# Mutations in a minibinder against Bacillus DnaD

The target was the Bacillus DNA replication protein DnaD.

Target sequence: MNSNVIQVARINLQGNTLDQGWFKYLTLENGKPYMVAITILSEIFYWYKPTEIKDERTNEIQYKQKFKADKLQKSYQQLADSFGFTKRQVQEACKYLIKRELIAIEFRTIIVNGTRHNNVMYVEPIVKNIEKISILYQEPITSESDTLLH

Starting binder sequence: SKKEEKAILEAIEDILDGMIDGIDDILDALQDILEDLREELKSSNNPEEQKIIIALIEFYFDFEDFLIPLREEATKAEVKVFKEIKKLQ

Predicted complex (target, then binder):
């Protein structure tokens, strides 16, 4: 076994999923992959993937949401800071994803430490449509791999 | 013709995209204004000054309350226009 295989297994990295189908479907007008949009979609998908918690009493796996609200609260600036993008790049990528019905964005009013904020951004994936552009690998069980593009 | 219909829809899409960008730019400017006003409010110890700052904050909130639904409607319209363009391809 290559020793790098074991060394990689020791690194406790959290990784975003970059589905290979997204590189084909999420493209600029010149046909090249729209990397900012792909990256933003992968970040939203990461946050929506639940934390798995093993119940020591029943030996069952429970799923816990990674964020506190009913939808992920993320601003354009927060997404930009995560990857070194500009705010404008993130805004344009989000419009691209919304136009293709892959994500939805909602702005809400909230109170934070007694201060009212009207334009707080909440984001969610449109999972049914993301499935359509994704390569879904067949698992050993009865997973329906309906990875249809078009 | 489909070519003419597609061109009209693409022009409408460009207009809607520009409207969304313009609203986002205004919302960014309002956020900066509101942050400055909140800092002034924190440092104020004069009740009459505080009342004026709060009234200004509420005024700019009302402007955001006006803009956000317009942005939402422009976004919905752009999604519909994009789908119509795709039907012509």
């Amino acid at each position: 076994m290559n020793s790098n295989v074991i060394q990689v297994a020791r690194i406790n990295l959290q990784g975003n999923t970059l589905d290979q189908g997204w590189f084909k479907y999420l493209t600029l007008e010149n046909g090249k992959p729209y990397m900012v949009a792909i990256t933003i979609l992968s970040e939203i998908f990461y946050w929506y993937k639940p934390t798995e918690i093993k119940d020591e009493r029943t030996n069952e796996i429970q799923y816990k949401q990674k964020f506190k609200a009913d939808k992920l609260q993320k601003s354009y600036q927060q997404l930009a800071d995560s990857f070194g993008f500009t705010k404008r790049q993130v805004q344009e990528a989000c419009k691209y994803l919304i136009k293709r019905e892959l994500i939805a964005i909602e702005f809400r009013t909230i109170i934070v430490n007694g201060t009212r904020h009207n334009n707080v951004m909440y984001v969610e994936p449109i999972v049914k449509n993301i499935e359509k552009i994704s390569i879904l690998y067949q698992e050993p069980i009865t997973s329906e791999s309906d990875t249809l593009l078009h | 013709s489909k070519k003419e219909e597609k061109a009209i829809l693409e022009a409408i899409e460009d207009i809607l995209d520009g409207m969304i960008d313009g609203i986002d730019d205004i919302l960014d400017a309002l956020q900066d204004i509101l942050e400055d006003l909140r800092e002034e409010l924190k440092s104020s110890n004069n009740p009459e000054e505080q009342k004026i700052i709060i009234a200004l904050i509420e005024f700019y909130f009302d402007f955001e309350d006006f803009l956000i639904p317009l942005r939402e409607e422009a976004t919905k319209a752009e999604v519909k226009v994009f789908k119509e363009i795709k039907k012509l391809q």

All structures and binding outcomes described here were predicted by computation, not measured.

Trial 1. Asp21Gly/Val79Glu was made in the starting design, the initial reference. Asp21 had formed salt bridges with target Arg88 and Lys95, and Val79 had rested against target Ile98 and Glu101. Predicted affinity fell. Gly21 only grazed Arg88 and Glu79 found no steady partner, losses that new polar contacts elsewhere apparently did not offset.

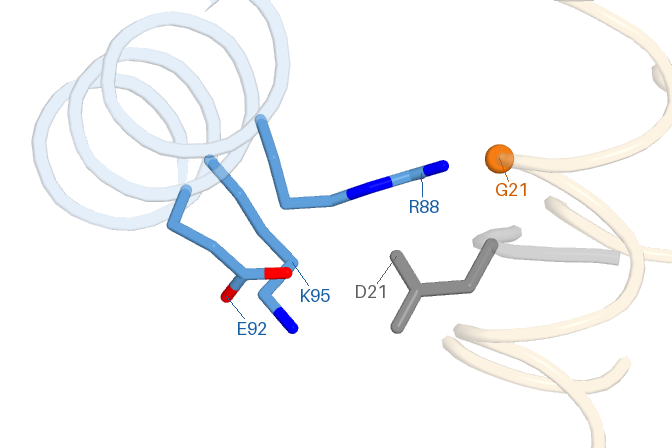
Asp21Gly (old side chain gray, new orange) with target Arg88, Glu92 and Lys95 (blue). Dashes in these pictures mark polar contacts in a single prediction; the text follows the consensus of the predictions, so the two can differ.

Trial 2. Asp21Glu/Ile68Val lengthened the same bridging aspartate and shortened an isoleucine that lay against target Asn119. The modelled interface deteriorated. Glu21 paired with target Arg88 but no longer Lys95, and Val68 scarcely reached Asn119, suggesting that side-chain fit mattered even with charge conserved.

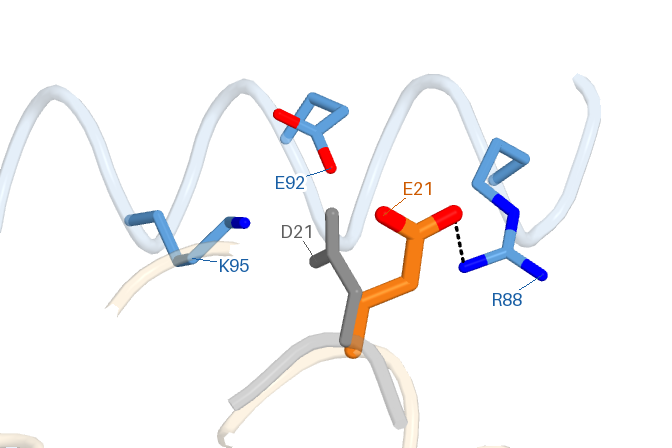
Asp21Glu with target Arg88, Glu92 and Lys95.

Trial 3. Asp21Glu/Phe82Gln repeated the mutation at 21 and replaced a ring that packed against target Lys99 and Arg100. The variant came out far behind in the prediction. It could not be placed reliably on the target, so a cost from losing the ring was only a conjecture.

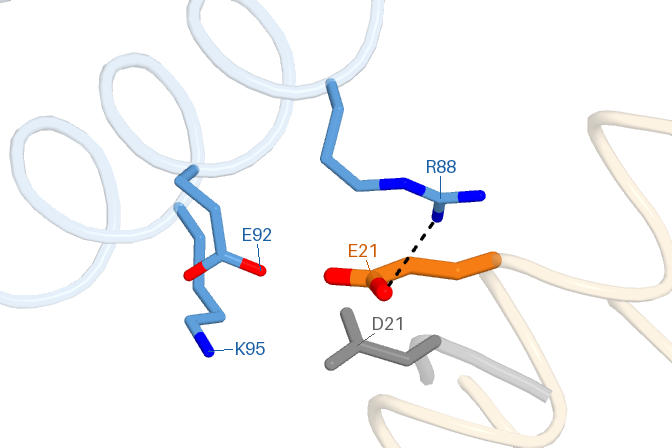
Asp21Glu beside target Arg88, Glu92 and Lys95.

Trial 4. Asp25Glu/Gln31Lys altered an aspartate paired with target Arg88 and a glutamine that brushed target Lys87. Predicted affinity was essentially unchanged, and the reference was kept. Neither new residue made a steady contact, so the salt bridge from position 25 appeared dispensable.

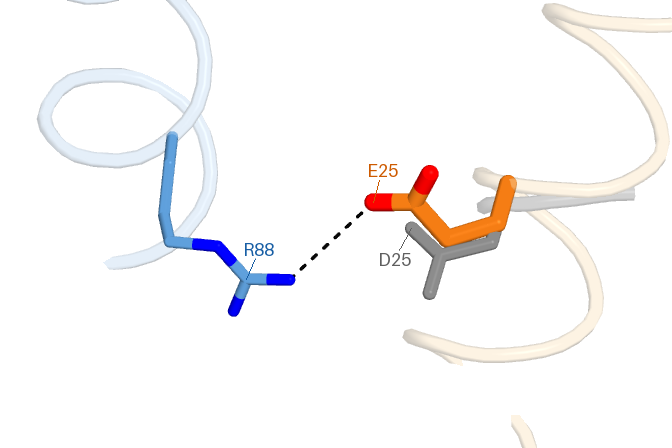
Asp25Glu with target Arg88.

Trial 5. Asp65Phe/Phe82Trp replaced an aspartate that formed a salt bridge with target Arg116 and a hydrogen bond with target Asn118, and enlarged the ring on target Lys99 and Arg100. The variant drew level in the prediction and was not adopted. Trp82 kept both partners, while Phe65 packed against Asn118. Added packing nearby may have compensated for the lost polar bonds.

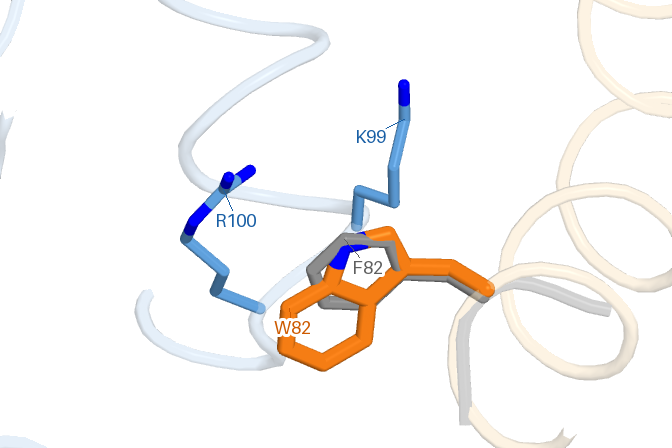
Phe82Trp with target Lys99 and Arg100.

Trial 6. Glu64Lys/Asp65Asn changed two acids that contacted target Asn118, the second also pairing with target Arg116. The mutations were predicted to destabilize the complex severely, and no reliable binding geometry emerged. Since trial 5 had tolerated losing the charge at 65, a lysine near Arg116 or the combined charge shift was a plausible cause.

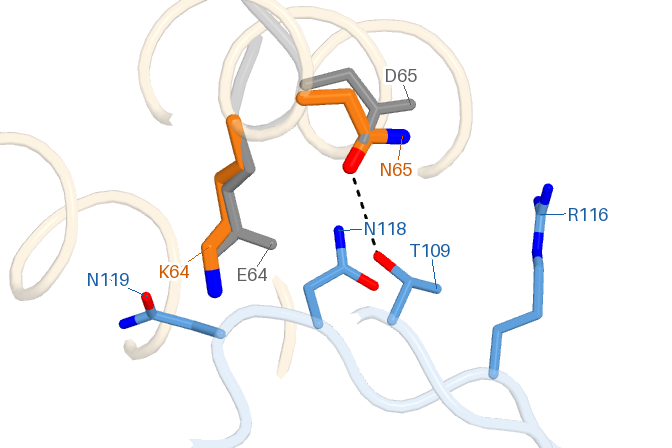
Glu64Lys/Asp65Asn with target Thr109, Arg116, Asn118 and Asn119.

Trial 7. Arg38Ile/Glu78Arg replaced a hydrogen-bond donor to the backbone of target Arg116 and a salt-bridge partner of target Lys99. Predicted affinity fell sharply, leaving the binder's placement uncertain. An isoleucine side chain cannot donate that hydrogen bond, and arginine could repel Lys99, but the effects were not separated.

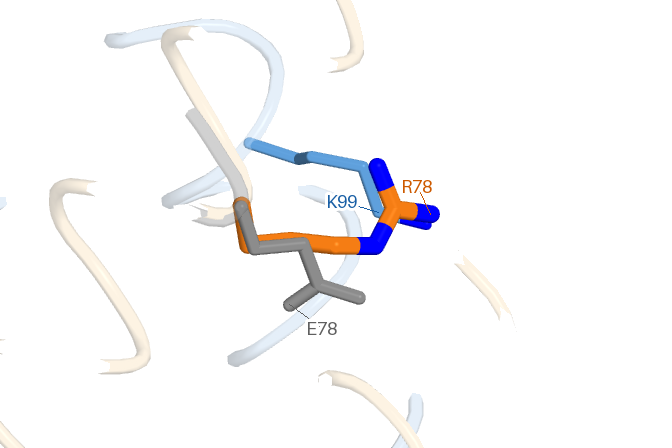
Glu78Arg, superimposed on the reference pose, with target Lys99.

Trial 8. Asp17Thr/Glu58Gln neutralized the acids paired with target Lys95 and Arg116, respectively. The modelled interface deteriorated markedly. Both new residues only skimmed those partners, and binder Glu78 lost its salt bridge to target Lys99. Weaker attraction to this basic surface was the likely reason.

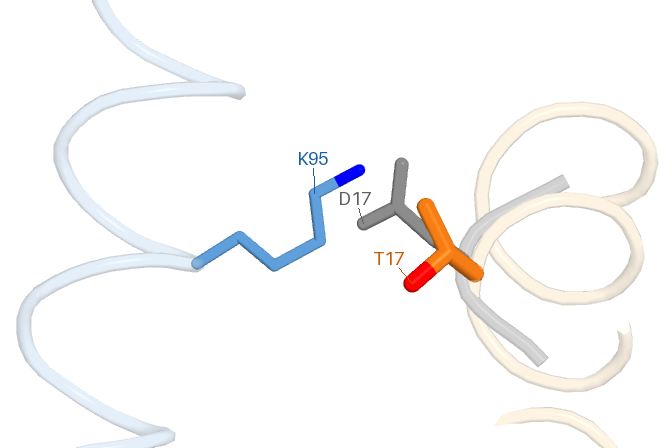
Asp17Thr with target Lys95.

Trial 9. Glu13Asp/Gln31Met shortened an acid paired with target Lys99 and replaced the glutamine bordering target Lys87. Expected affinity hardly moved, and the reference stood. Asp13 preserved the salt bridge and Met31 had no steady partner, suggesting that either acid could serve at 13.

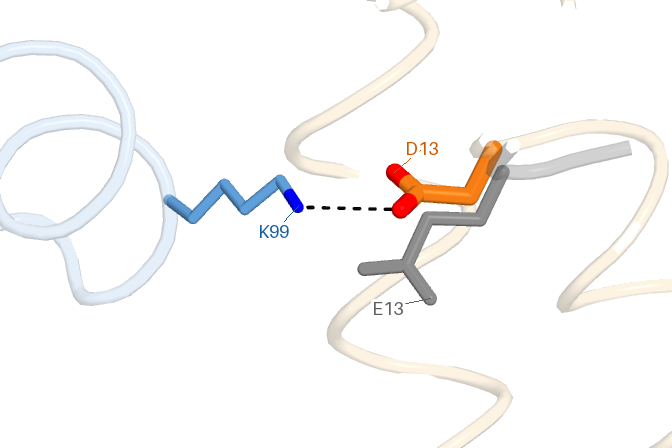
Glu13Asp with target Lys99.

Trial 10. Glu58Val/Phe82Val substituted the acid paired with target Arg116 and the ring spanning target Lys99 and Arg100. The pair was expected to reduce affinity. Val58 made no lasting contact and the small Val82 reached only Lys99; either loss could have contributed.

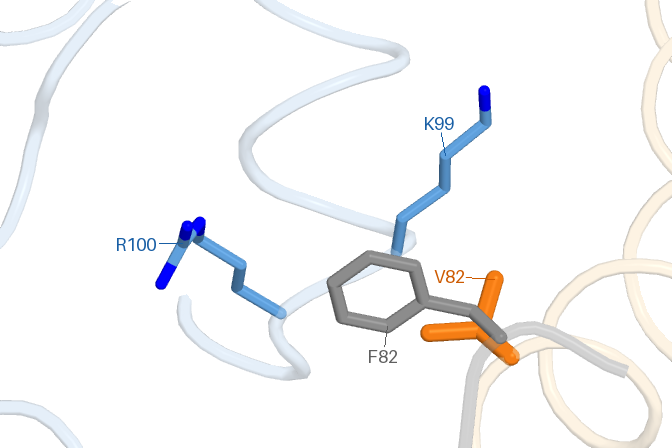
Phe82Val with target Lys99 and Arg100.

Trial 11. Asp24Arg/Asp28Leu replaced one aspartate lightly touching target Gln91 and another paired with target Lys87. Predicted affinity fell steeply. Arg24 hydrogen-bonded to Gln91 but lay close to target Arg88, which lost its salt bridge with binder Asp25, and Leu28 made only glancing contacts. Repulsion and lost ion pairs probably outweighed the new bond.

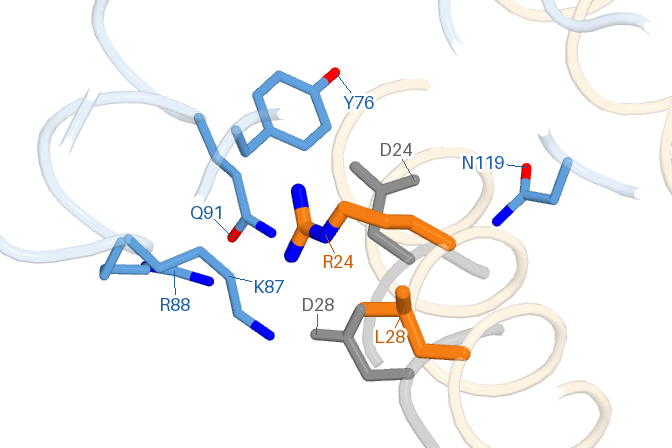
Asp24Arg/Asp28Leu with target Tyr76, Lys87, Arg88, Gln91 and Asn119.

Trial 12. Asp24Gln/Glu78Leu changed the aspartate beside target Gln91 and the glutamate paired with target Lys99. The modelled interface improved, and this variant became the reference. Gln24 packed against target Tyr76 and Gln91, Leu78 lay against target Lys95 and Lys99, and binder Arg71 switched its hydrogen bond from Tyr76 to target Asn119. Lysine's long hydrocarbon stem can accommodate a nonpolar neighbor, so added packing at either site may have more than repaid the lost salt bridge.

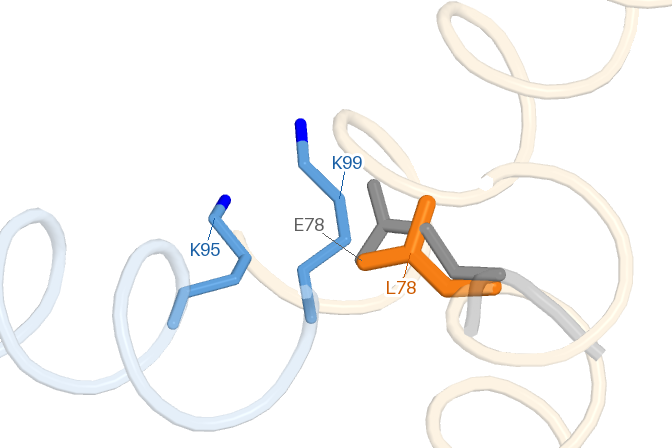
Glu78Leu with target Lys95 and Lys99.

Trial 13. Leu27Glu/Phe82Val altered a leucine that grazed target Asn119 and the ring on target Lys99 and Arg100. In the prediction, the variant came out far behind the new reference. Glu27 hydrogen-bonded to Asn119, but Val82 again missed Arg100, and binder Arg38 lost its contacts with target Thr115 and Arg116. These losses apparently outweighed new salt bridges elsewhere.

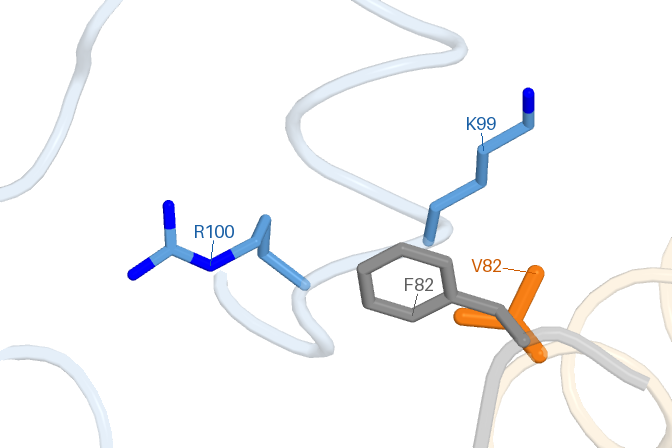
Phe82Val beside target Lys99 and Arg100.

Trial 14. Asp28Asn/Ile68Thr replaced an aspartate that now bonded to both target Lys87 and Gln91, and the isoleucine against target Asn119. Predicted affinity held about steady, and the reference was retained. Asn28 kept only the hydrogen bond to Gln91, while Thr68 formed one to Asn119, possibly balancing the lost salt bridge.

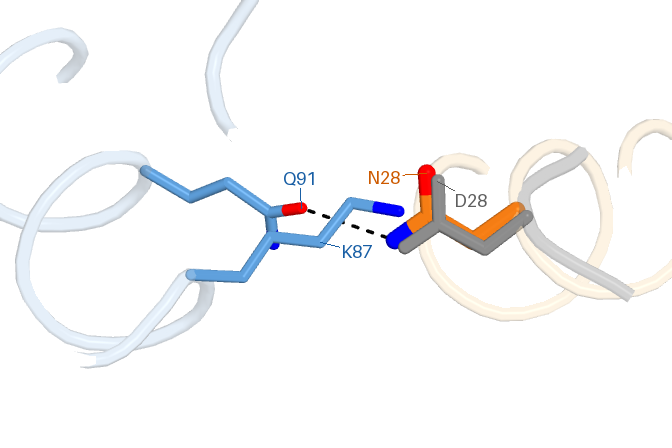
Asp28Asn with target Lys87 and Gln91.

Trial 15. Ile68Val/Phe82Tyr trimmed the side chain on target Asn119 and added a hydroxyl to the ring on target Lys99 and Arg100. This was predicted to destabilize the complex substantially. Val68 still met Asn119, but Tyr82 packed only against Lys99, and binder Asp17 and Arg38 lost some packing. Losing Arg100 echoed the Phe82Val trials, although the contacts did not fully explain so large an effect.

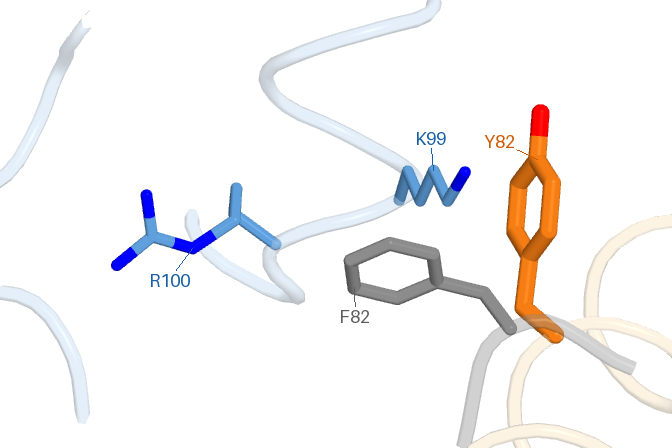
Phe82Tyr with target Lys99 and Arg100.

Trial 16. Leu67Tyr/Lys83Arg changed a leucine with no steady target contact and a lysine that packed and formed a salt bridge with target Glu101. The mutations were expected to enhance affinity, and both were carried forward. Arg83 kept the salt bridge, Tyr67 remained without a steady partner, and binder Asp65 lost its hydrogen bond to target Asn118. The contacts did not account for the gain.

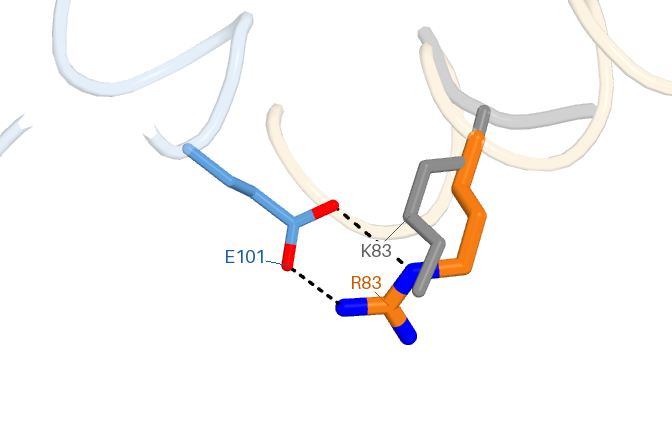
Lys83Arg with target Glu101.

The best design came from trial 16 and carried Asp24Gln/Leu67Tyr/Glu78Leu/Lys83Arg. It came out far ahead of the starting design in the prediction, with a confidently modelled interface.

Final binder sequence: SKKEEKAILEAIEDILDGMIDGIQDILDALQDILEDLREELKSSNNPEEQKIIIALIEFYFDFEDFYIPLREEATKALVKVFREIKKLQ

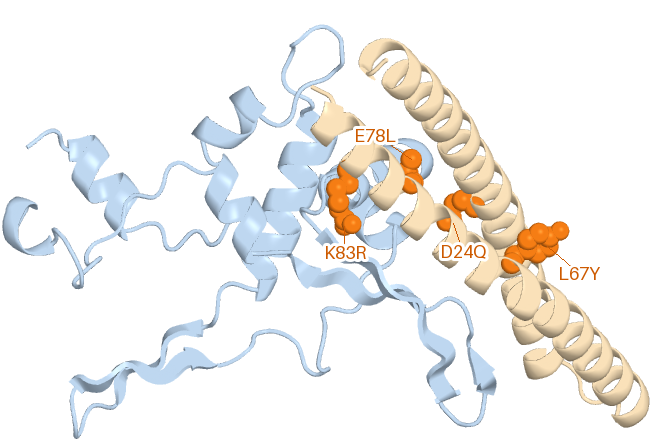
The final complex, with the target pale blue, the binder pale orange and the mutated side chains as orange spheres.

Overall, the predictions favored acidic side chains facing this basic target, combined with packing against its long lysine and arginine side chains. Because mutations came in pairs, preferences at single positions remained inferences. On the binder's first helix, the favored pattern was an acid at 13 for target Lys99, Asp17 and Asp21 for target Lys95 (Asp21 also for Arg88), and neutral Gln24 plus a hydrogen-bonding residue at 28 for target Gln91. Binder Arg38 supplied a hydrogen bond to the backbone of target Arg116.

On the second helix, Phe61, Glu64, Asp65, Ile68 and Arg71 covered target Arg116, Asn118 and Asn119. The predictions favored nonpolar Leu78 and Val79 against target Lys95, Ile98 and Lys99, phenylalanine or tryptophan at 82 to span target Lys99 and Arg100, and a basic residue at 83 for target Glu101. They disfavored variants that placed positive charge at binder position 24, 64 or 78, added an acid at 27 or 79, neutralized 17 or 58, replaced Asp21, or put valine at 68 or glutamine, valine or tyrosine at 82.